# Mutating a nanobody against a GspE N-terminal domain protein

Target, a type II secretion system protein GspE N-terminal domain-containing protein from unclassified Planctomycetota (possibly one domain of it): MNMRKEPFGRVAVRKGFVTEKEVDEALHFQRQLAQRGEKHKLIGIIMLEMGMLGTTELIDILKEMEVAAAPAASPAGKKA

Starting binder, a 120-residue nanobody: EVQLVESGGGLVQAGGSLRLSCAASGFTYEIQIMYWYRQAPGKEREWVAAIFSGGITNYADSVKGRFTISRDNSKNTVYLQMNSLKPEDTAVYYCNVVETAGGNGFYIYWGQGTQVTVSS

Folding the sequences together gives this model.
């Protein structure tokens, strides 16, 4: 069992899909949603909606993180 | 606690259809990403289909036009309708869900899988 330490945004930068500046912009938008009391959105969804990622790139990042996380065949979740 | 239960697998002849279901429970937030992957013995796992918030979908080329992913938000359930099944679709199919862990972090959950066997 392992929690992967590499966050979604860092993986996206390492794979060359977004810049660190774009990650910062997406995180800023996410914080603004929280400050306004709006529903939380996953950072990958924010990046998709802002046009920073396509669905294929989003899937590719998730595939990388799944390999790192190993399957959780039981109900308990793991942090990424 | 988070739980995912896959169902709907089985043995079917080539050309047939199956509908897989995945019921998700124990999540704190609305589920924004749900998807299926599959793994055949001795093969690398293969991403099959995903559904994102807003109803956006993506499919692997190998299943486009044959498989349809959908969800029922009232039941927190995702479905995979598999038509025109081929022997190469034989695999264990796993349902996956992404939930936030805050900021840049998230959890990926997946179930035990359901076996699909397509005979020629």
């Amino acid at each position: 069992m392992n929690m992967r330490k590499e966050p979604f945004g860092r993986v996206a930068v390492r794979k060359g899909f977004v810049t660190e500046k774009e990650v910062d912009e997406a995180l800023h938008f996410q914080r603004q949603l929280a400050q306004r009391g709006e529903k939380h959105k996953l950072i990958g969804i924010i990046m998709l909606e802002m046009g920073m990622l396509g669905t294929t790139e989003l899937i590719d990042i998730l595939k990388e993180m799944e390999v790192a996380a190993a399957p959780a065949a039981s109900p308990a979740g793991k942090k990424a | 606690e988070v739980q995912l239960v896959e169902s709907g697998g089985g043995l079917v002849q080539a050309g047939g259809s199956l509908r897989l279901s995945c019921a998700a429970s124990g999540f704190t937030y609305e589920i924004q990403i749900m998807y299926w992957y599959r793994q055949a013995p001795g093969k690398e796992r293969e991403w099959v289909a995903a559904i994102f918030s807003g109803g956006i979908t993506n499919y692997a080329d190998s299943v486009k036009g044959r498989f349809t992913i959908s969800r029922d938000n009232s039941k927190n359930t995702v479905y995979l309708q598999m038509n025109s099944l081929k022997p190469e679709d034989t695999a264990v199919y796993y349902c996956n869900v992404v939930e936030t862990a805050g900021g840049n972090g998230f959890y990926i959950y997946w179930g035990q899988g359901t076996q699909v066997t397509v005979s020629s």

The site combines a target loop (Lys39 to Leu42), a hydrophobic helical surface (Ile45, Leu48, Leu58, Ile59, Leu62) and polar Thr55 and Glu66. Numbering runs sequentially along each chain, without an antibody scheme, and residues not marked as the target's are the binder's.

Nothing here is assayed: all structures and binding effects are model predictions. Each step mutates the reference, the best design so far.

## Step 1: p.Asn58Ser + p.Thr100Asp + p.Tyr109Ile

Asn58 (CDR2) hydrogen-bonds to target Thr55. In CDR3, Thr100 bonds to target His40, and Tyr109 lies against target Ala76 and Gly77. Upon mutation, the complex is predicted to form about as readily, so the reference stays. Asp100 keeps the bond and adds target Leu42, perhaps offsetting the contacts that Ser58 and Ile109 give up.

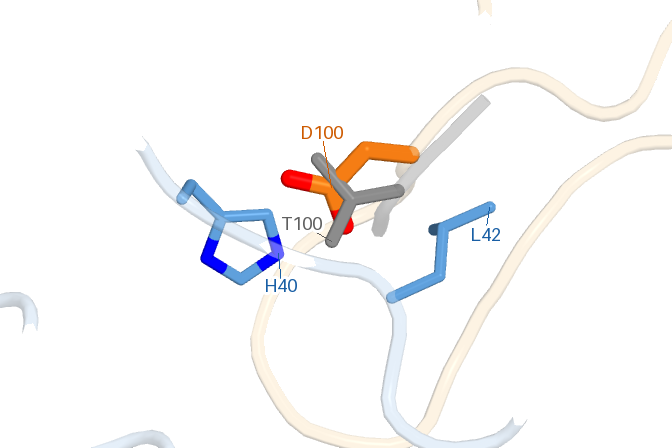
p.Thr100Asp beside target His40 and Leu42, with the old side chain gray, the new one orange and target residues blue. Only one of the repeated predictions is pictured each time, with dashes for its possible hydrogen bonds; only those that persist from model to model count as bonds in the text.

## Step 2: p.Tyr35His + p.Gly105Lys + p.Tyr109His

Tyr35 (CDR1) hydrogen-bonds to target Glu66, Gly105 (CDR3) grazes target Ala80, and Tyr109 meets target Ala76 and Gly77. Predicted status: affinity diminished versus the reference. His35 only brushes target Leu62, and the other two make no lasting contact. The pose shifts and framework Arg45 loses its salt bridge to target Glu66, a plausible cost.

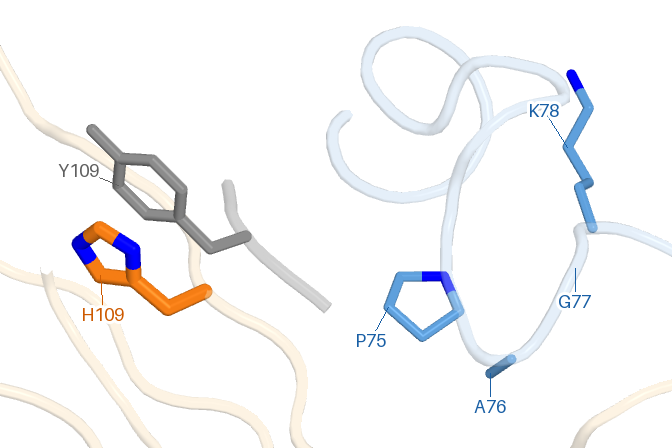
p.Tyr109His with target Pro75 to Lys78.

## Step 3: p.Phe52His + p.Tyr107Phe + p.Ile108Gly

Phe52 (CDR2) covers target Ile45, Thr55, Leu58 and Ile59. In CDR3, Tyr107 touches target Lys78 and Lys79, and Ile108 target Glu66. Under these mutations, modelled affinity moves sharply downward. No reliable pose emerges, though polar histidine probably suits that hydrophobic patch poorly.

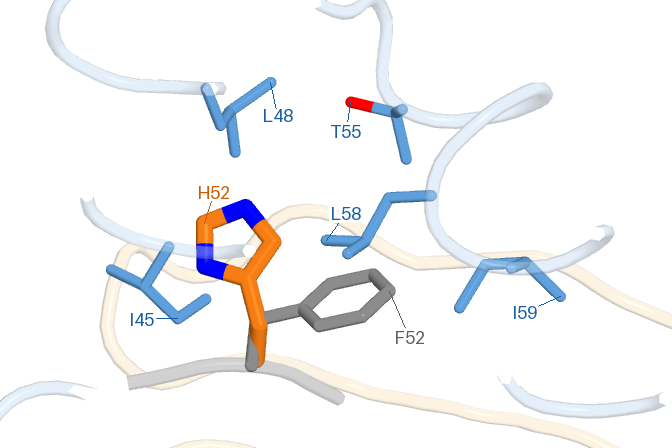
p.Phe52His with target Ile45, Leu48, Thr55, Leu58 and Ile59.

## Step 4: p.Gln32Asp + p.Asn58Thr + p.Thr100His

Gln32 (CDR1) hydrogen-bonds to the target backbone at His40 and Leu42, Asn58 to target Thr55, and Thr100 to target His40. The variant is predicted to bind less strongly than the reference. Thr58 keeps its bond, but neither Asp32 nor His100 bonds to target His40, which may loosen the hold on that loop.

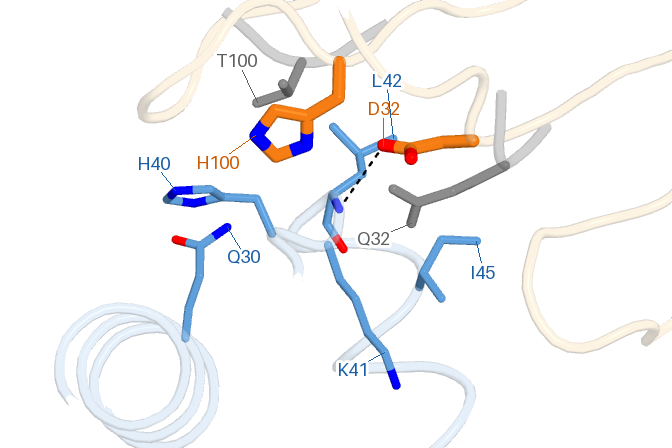
p.Gln32Asp + p.Thr100His with target Gln30, His40, Lys41, Leu42 and Ile45.

## Step 5: p.Phe52Pro + p.Glu99Lys + p.Phe106Leu

Phe52 covers the hydrophobic patch. In CDR3, Glu99 has no stable partner, while Phe106 rests on target Phe8, Leu62, Met65 and Ala80. The mutations leave a far weaker predicted binder. It cannot be placed with confidence; removing both aromatic rings is a likely cause.

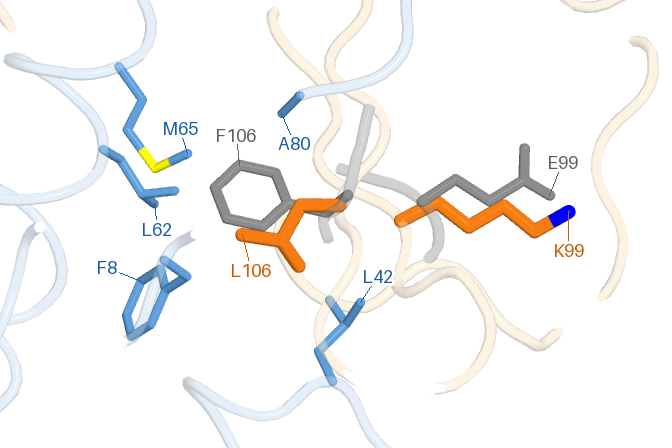
p.Phe106Leu + p.Glu99Lys laid onto the reference pose, with target Phe8, Leu42, Leu62, Met65 and Ala80.

## Step 6: p.Glu30Arg + p.Asn96Asp + p.Tyr107Phe

Glu30 (CDR1) forms a salt bridge with target Lys39, Asn96 (CDR3) grazes target Glu66, and Tyr107 touches target Lys78 and Lys79. For this variant, computed affinity declines. Phe107 loses contact. Arg30 now sits near target Lys39 and Asp96 near target Glu66, suggesting like-charge repulsion at both places.

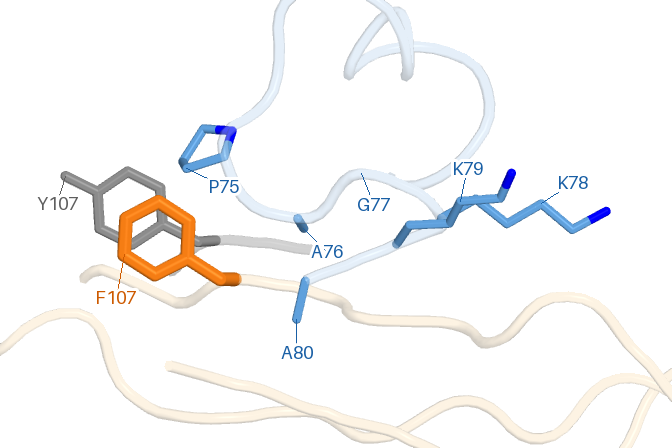
p.Tyr107Phe with target Pro75 to Ala80.

## Step 7: p.Asn96Val + p.Gly103Tyr + p.Phe106Tyr

Asn96 grazes target Glu66, Gly103 (CDR3) brushes target Gln30 and His40, and Phe106 sits against target Phe8, Leu62, Met65 and Ala80. Upon mutation, the modelled complex forms about as readily, and the reference stays. Val96 remains marginal, while Tyr103 reaches target Gln30 and Arg31. Tyr106 keeps the hydrophobic contacts and bonds to the backbone of target Gly44. Losses at target Gly77, Lys79 and Ala80 may cancel these gains.

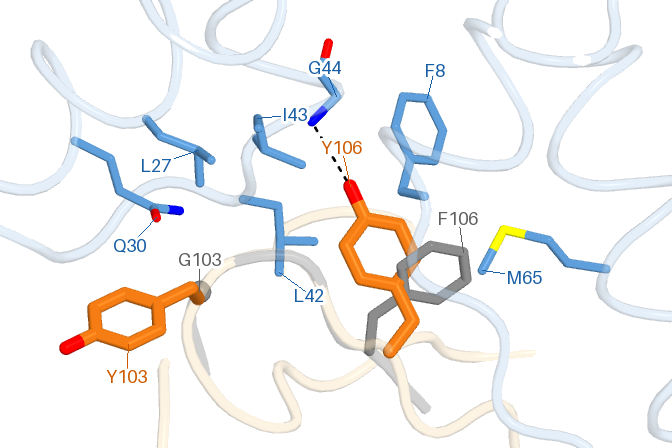
p.Phe106Tyr + p.Gly103Tyr with target Phe8, Gln30, Leu42, Gly44 and Met65.

## Step 8: p.Ser53Met + p.Asn58Asp + p.Asn96Leu

Ser53 (CDR2) and Asn96 only skim target Ile45 and Glu66, respectively, and Asn58 bonds to target Thr55. Predicted status: affinity greatly improved, making this variant the reference. Met53 lies along target Lys39, Lys41 and Ile45, Asp58 bonds to target Thr55 and Thr56, and Leu96 meets target Glu66. Extra buried surface and a carboxylate suited to threonine hydroxyls could both contribute.

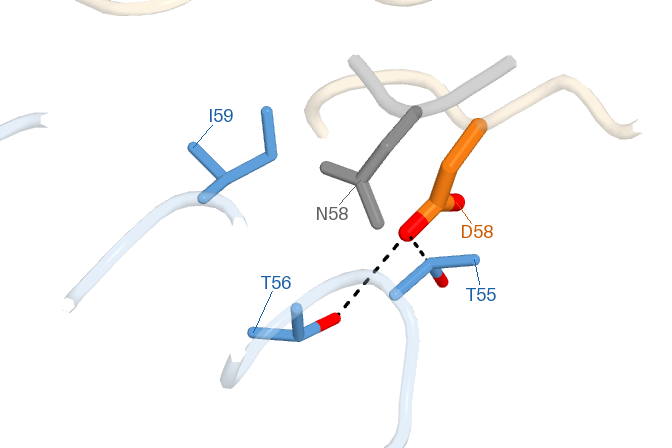
p.Asn58Asp with target Thr55, Thr56 and Ile59.

## Step 9: p.Thr100Ser + p.Phe106Lys + p.Tyr107Val

Thr100 bonds to target His40, Phe106 now contacts target Phe8, Leu42 and Met65, and Tyr107 grazes target Lys79. Under these mutations, predicted affinity moves steeply downward. Ser100 keeps the bond and Val107 has no steady partner. Lys106 hardly engages, probably because a charged chain replaces a ring poorly among hydrophobic residues.

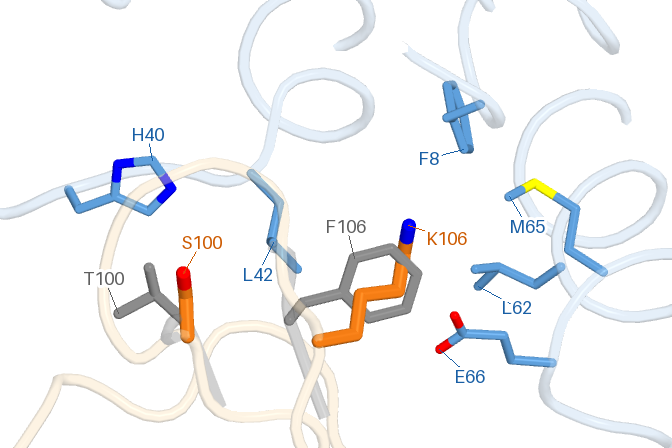
p.Phe106Lys + p.Thr100Ser with target Phe8, His40, Leu42, Leu62 and Met65.

## Step 10: p.Ile56Leu + p.Val98Ile + p.Ile108Phe

Ile56 (CDR2) touches target Leu48, Val98 (CDR3) target Leu42 and Leu62, and Ile108 target Met65 and Glu66. The variant is expected to bind less strongly than the reference. Leu56 and Phe108 gain partners, but Ile98 loses target Leu42 and Tyr35 loses target Glu66. Added bulk may displace existing contacts.

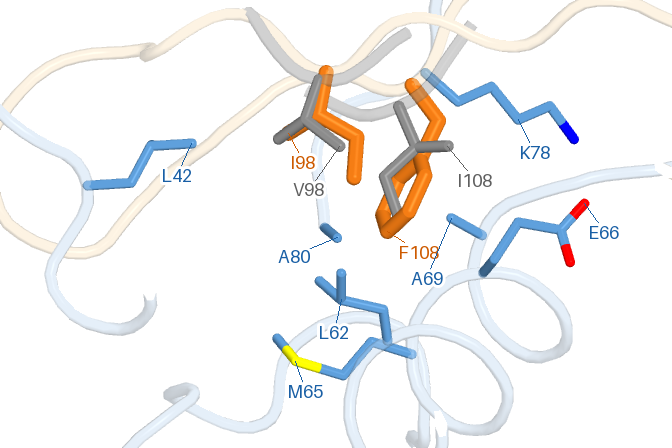
p.Ile108Phe + p.Val98Ile with target Leu42, Leu62, Met65, Glu66 and Ala69.

## Step 11: p.Glu30Asp + p.Tyr35Gly + p.Gly105Tyr

Glu30 pairs with target Lys39, Tyr35 contacts target Leu62 and Glu66, and Gly105 brushes target Leu42. The mutations leave a weaker predicted binder. Asp30 appears too short for the salt bridge, Gly35 loses the tyrosine's contacts, and Tyr105 adds little.

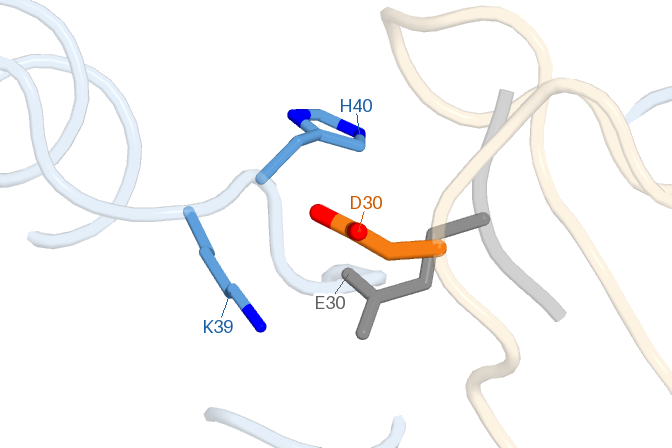
p.Glu30Asp with target Lys39 and His40.

## Step 12: p.Met53Ile + p.Ile56Arg + p.Gly103Tyr

Met53 touches target Lys39, Lys41 and Ile45, Ile56 touches target Leu48, and Gly103 bonds through its backbone to target Gln30 and His40. For this variant, predicted affinity improves, and it becomes the reference. Ile53 retains target Lys39 and Ile45, and Arg56 retains target Leu48. Tyr103 spreads over target Met1, Gln30 and His40. Its ring may help, although it brings no net gain in step 7's combination.

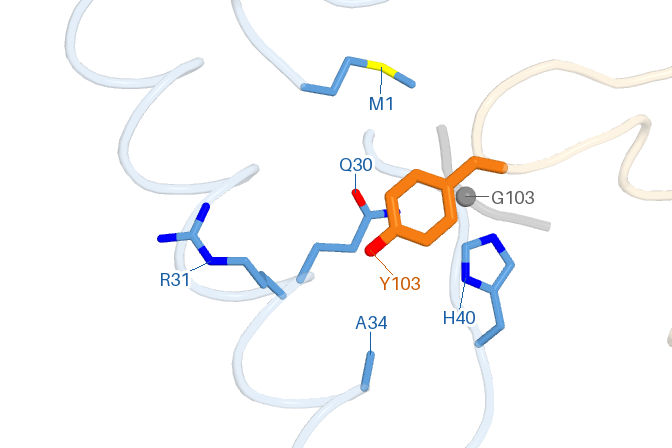
p.Gly103Tyr with target Met1, Gln30, Arg31, Ala34 and His40.

## Step 13: p.Phe52Ser + p.Asp58Lys + p.Ile108Leu

Phe52 now covers target Ile45, Leu48, Thr55 and Leu58, Asp58 bonds to target Thr55, and Ile108 touches target Leu62. Upon mutation, the complex is predicted to form far less readily. Ser52 leaves the patch, Lys58 loses the bond, and Arg45 loses its salt bridge. Leu108's wider contacts apparently cannot compensate.

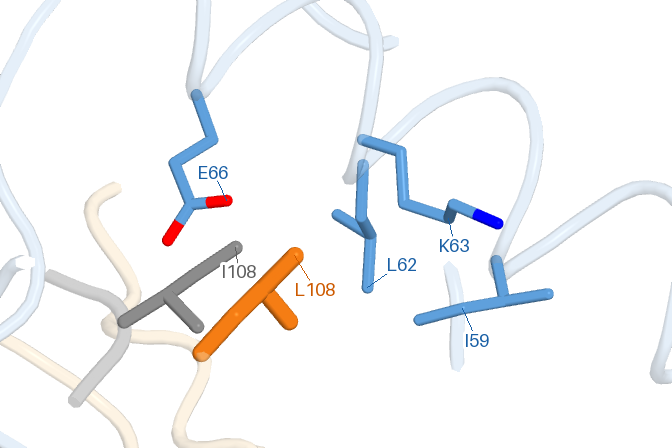
p.Ile108Leu with target Ile59, Leu62, Lys63 and Glu66.

## Step 14: p.Tyr35Phe + p.Asp58Tyr + p.Tyr109Phe

Tyr35 rests on target Ile59, Asp58 bonds to target Thr55, and Tyr109 has no stable partner. Predicted status: affinity greatly diminished. Phe35 adds target Leu62, while Phe109 stays unengaged. Tyr58 trades its hydrogen bond for packing, framework Trp47 loses target Thr56, and Arg45's salt bridge breaks. These polar losses probably outweigh the new packing.

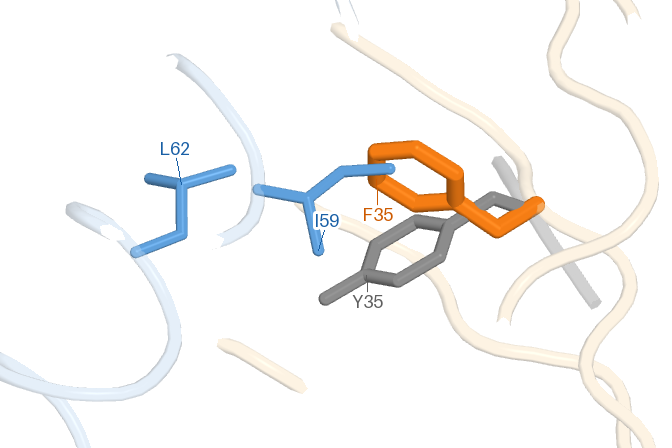
p.Tyr35Phe with target Ile59 and Leu62.

## Step 15: p.Gln32Leu + p.Ile53Ser + p.Tyr103Gly

Gln32 bonds to the target loop's backbone, Ile53 touches target Lys39 and Ile45, and Tyr103 covers target Met1, Gln30 and His40. Under these mutations, computed affinity moves far downward. Leu32's side chain cannot hydrogen-bond, Ser53 and Gly103 largely disengage, and Glu30 and Arg45 lose their salt bridges. The hold on the loop seems to weaken at several points together.

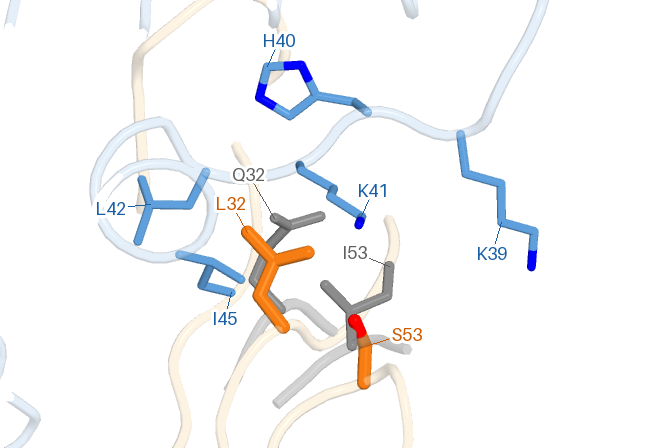
p.Gln32Leu + p.Ile53Ser with target Lys39 to Leu42 and Ile45.

## Step 16: p.Phe52Thr + p.Tyr103Ser + p.Gly105Asp

Phe52 covers the hydrophobic patch, Tyr103 lies on target Met1, Gln30 and His40, and Gly105 skims target Leu42. The variant is predicted to bind much less strongly than the reference. The pose shifts: Thr52 meets target Leu48 and Glu49, Ser103 keeps only a backbone bond, and Asp105 stays peripheral. Small polar groups probably cannot replace the rings' surface.

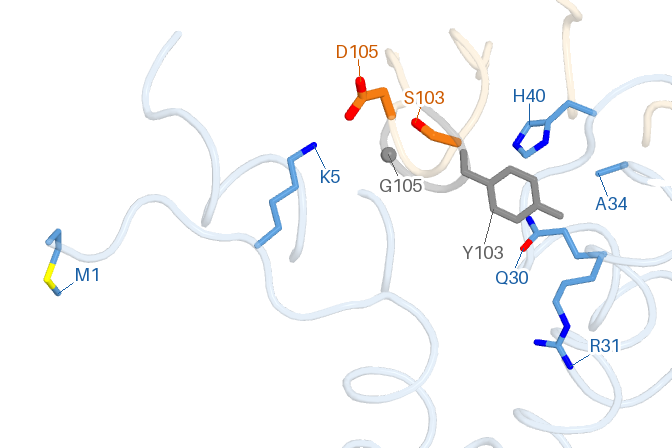
p.Tyr103Ser + p.Gly105Asp with target Met1, Gln30, Arg31, Ala34 and His40.

## Step 17: p.Ala50Leu + p.Phe52Ser + p.Ile53Met

Ala50 (CDR2) grazes target Thr55, Phe52 covers the patch, and Ile53 touches target Lys39 and Ile45. The mutations leave a far weaker predicted binder. Leu50 meets target Thr55, Met53 meets target Lys39 and Lys41, and Ser52 merely brushes target Glu49. Since Met53 is accommodated in step 8, the missing ring is the likelier cause.

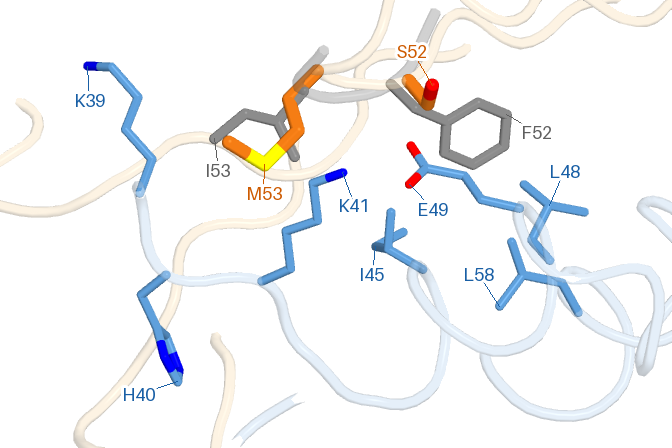
p.Ile53Met + p.Phe52Ser with target Lys39, Lys41, Ile45, Leu48, Glu49 and Leu58.

## Step 18: p.Phe52Asp + p.Thr100Leu + p.Gly102Gln

Phe52 covers the patch, while Thr100 and Gly102 (CDR3) lightly touch the target loop around His40. For this variant, predicted affinity declines steeply. No dependable pose results, but burying a carboxylate against the target's leucines would probably be costly.

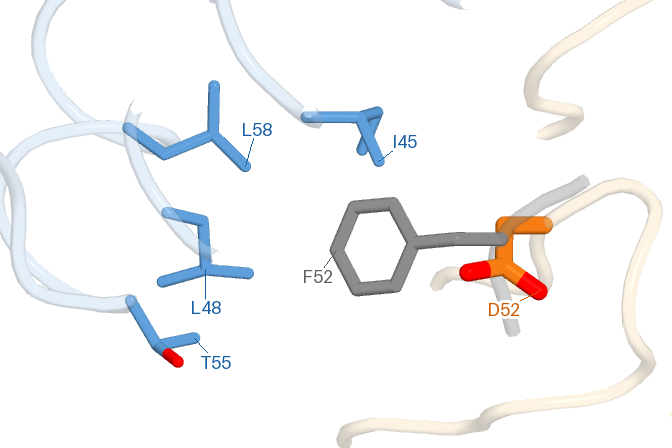
p.Phe52Asp with target Ile45, Leu48, Thr55 and Leu58.

## Step 19: p.Ile33Val + p.Ile53Val + p.Asp58Pro

Ile33 (CDR1) and Ile53 both touch target Ile45, and Asp58 bonds to target Thr55. Upon mutation, the modelled complex forms far less readily. The pose is too uncertain to read contacts. Shorter valines may underfill the interface, and proline may distort CDR2 while removing a polar side chain.

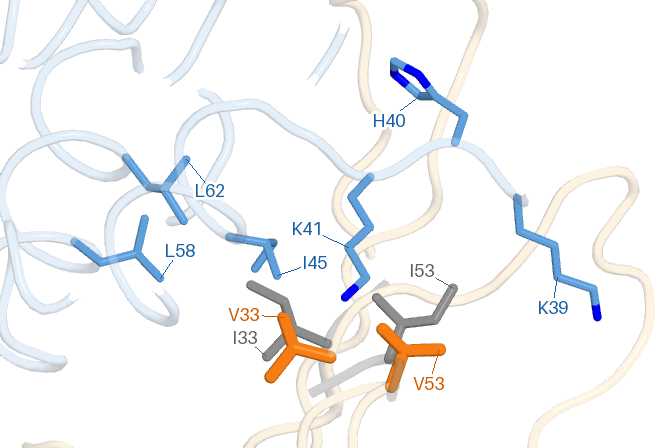
p.Ile33Val + p.Ile53Val with target Lys39, Lys41, Ile45, Leu58 and Leu62.

## The final design

The best design is the step 12 variant: EVQLVESGGGLVQAGGSLRLSCAASGFTYEIQIMYWYRQAPGKEREWVAAIFIGGRTDYADSVKGRFTISRDNSKNTVYLQMNSLKPEDTAVYYCLVVETAGYNGFYIYWGQGTQVTVSS

It carries p.Ser53Ile + p.Ile56Arg + p.Asn58Asp + p.Asn96Leu + p.Gly103Tyr. Its interface is modelled with confidence, and its predicted binding is far stronger than the start's.

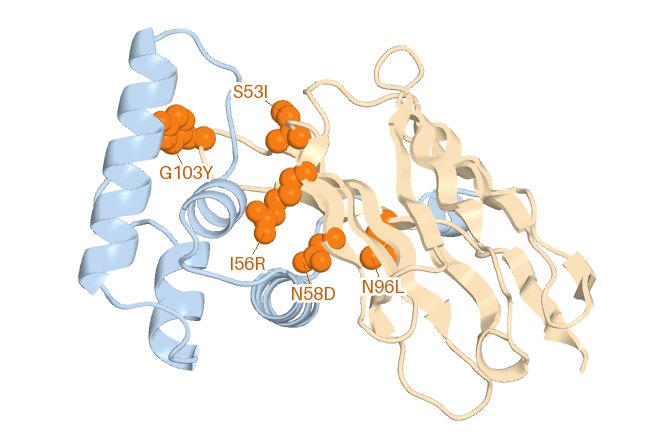
The whole final complex, target pale blue and binder pale orange, with side chains that differ from the start as orange spheres.

## What this target wants from a binder

Mutations always come in groups here, so each preference is an inference. The predictions favor Phe52 on the target's Ile45, Leu48 and Leu58: every variant replacing it fares far worse. They also favor an aromatic residue at 106 near target Leu42 and Met65, a sizeable hydrophobic residue at 53 against target Lys39 and Ile45, and possibly Tyr103 by target Gln30 and His40.

Around this core, they favor Gln32 on the target loop's backbone, Asp58 at target Thr55, and Tyr35 and Trp47 against target Ile59. Glu30 and Arg45 supply opposite charges to target Lys39 and Glu66.

The predictions disfavor small or polar residues at 52, lysine or leucine at 106, lysine, tyrosine or proline at 58, like charges near target Lys39 or Glu66, and extra bulk that costs established polar contacts.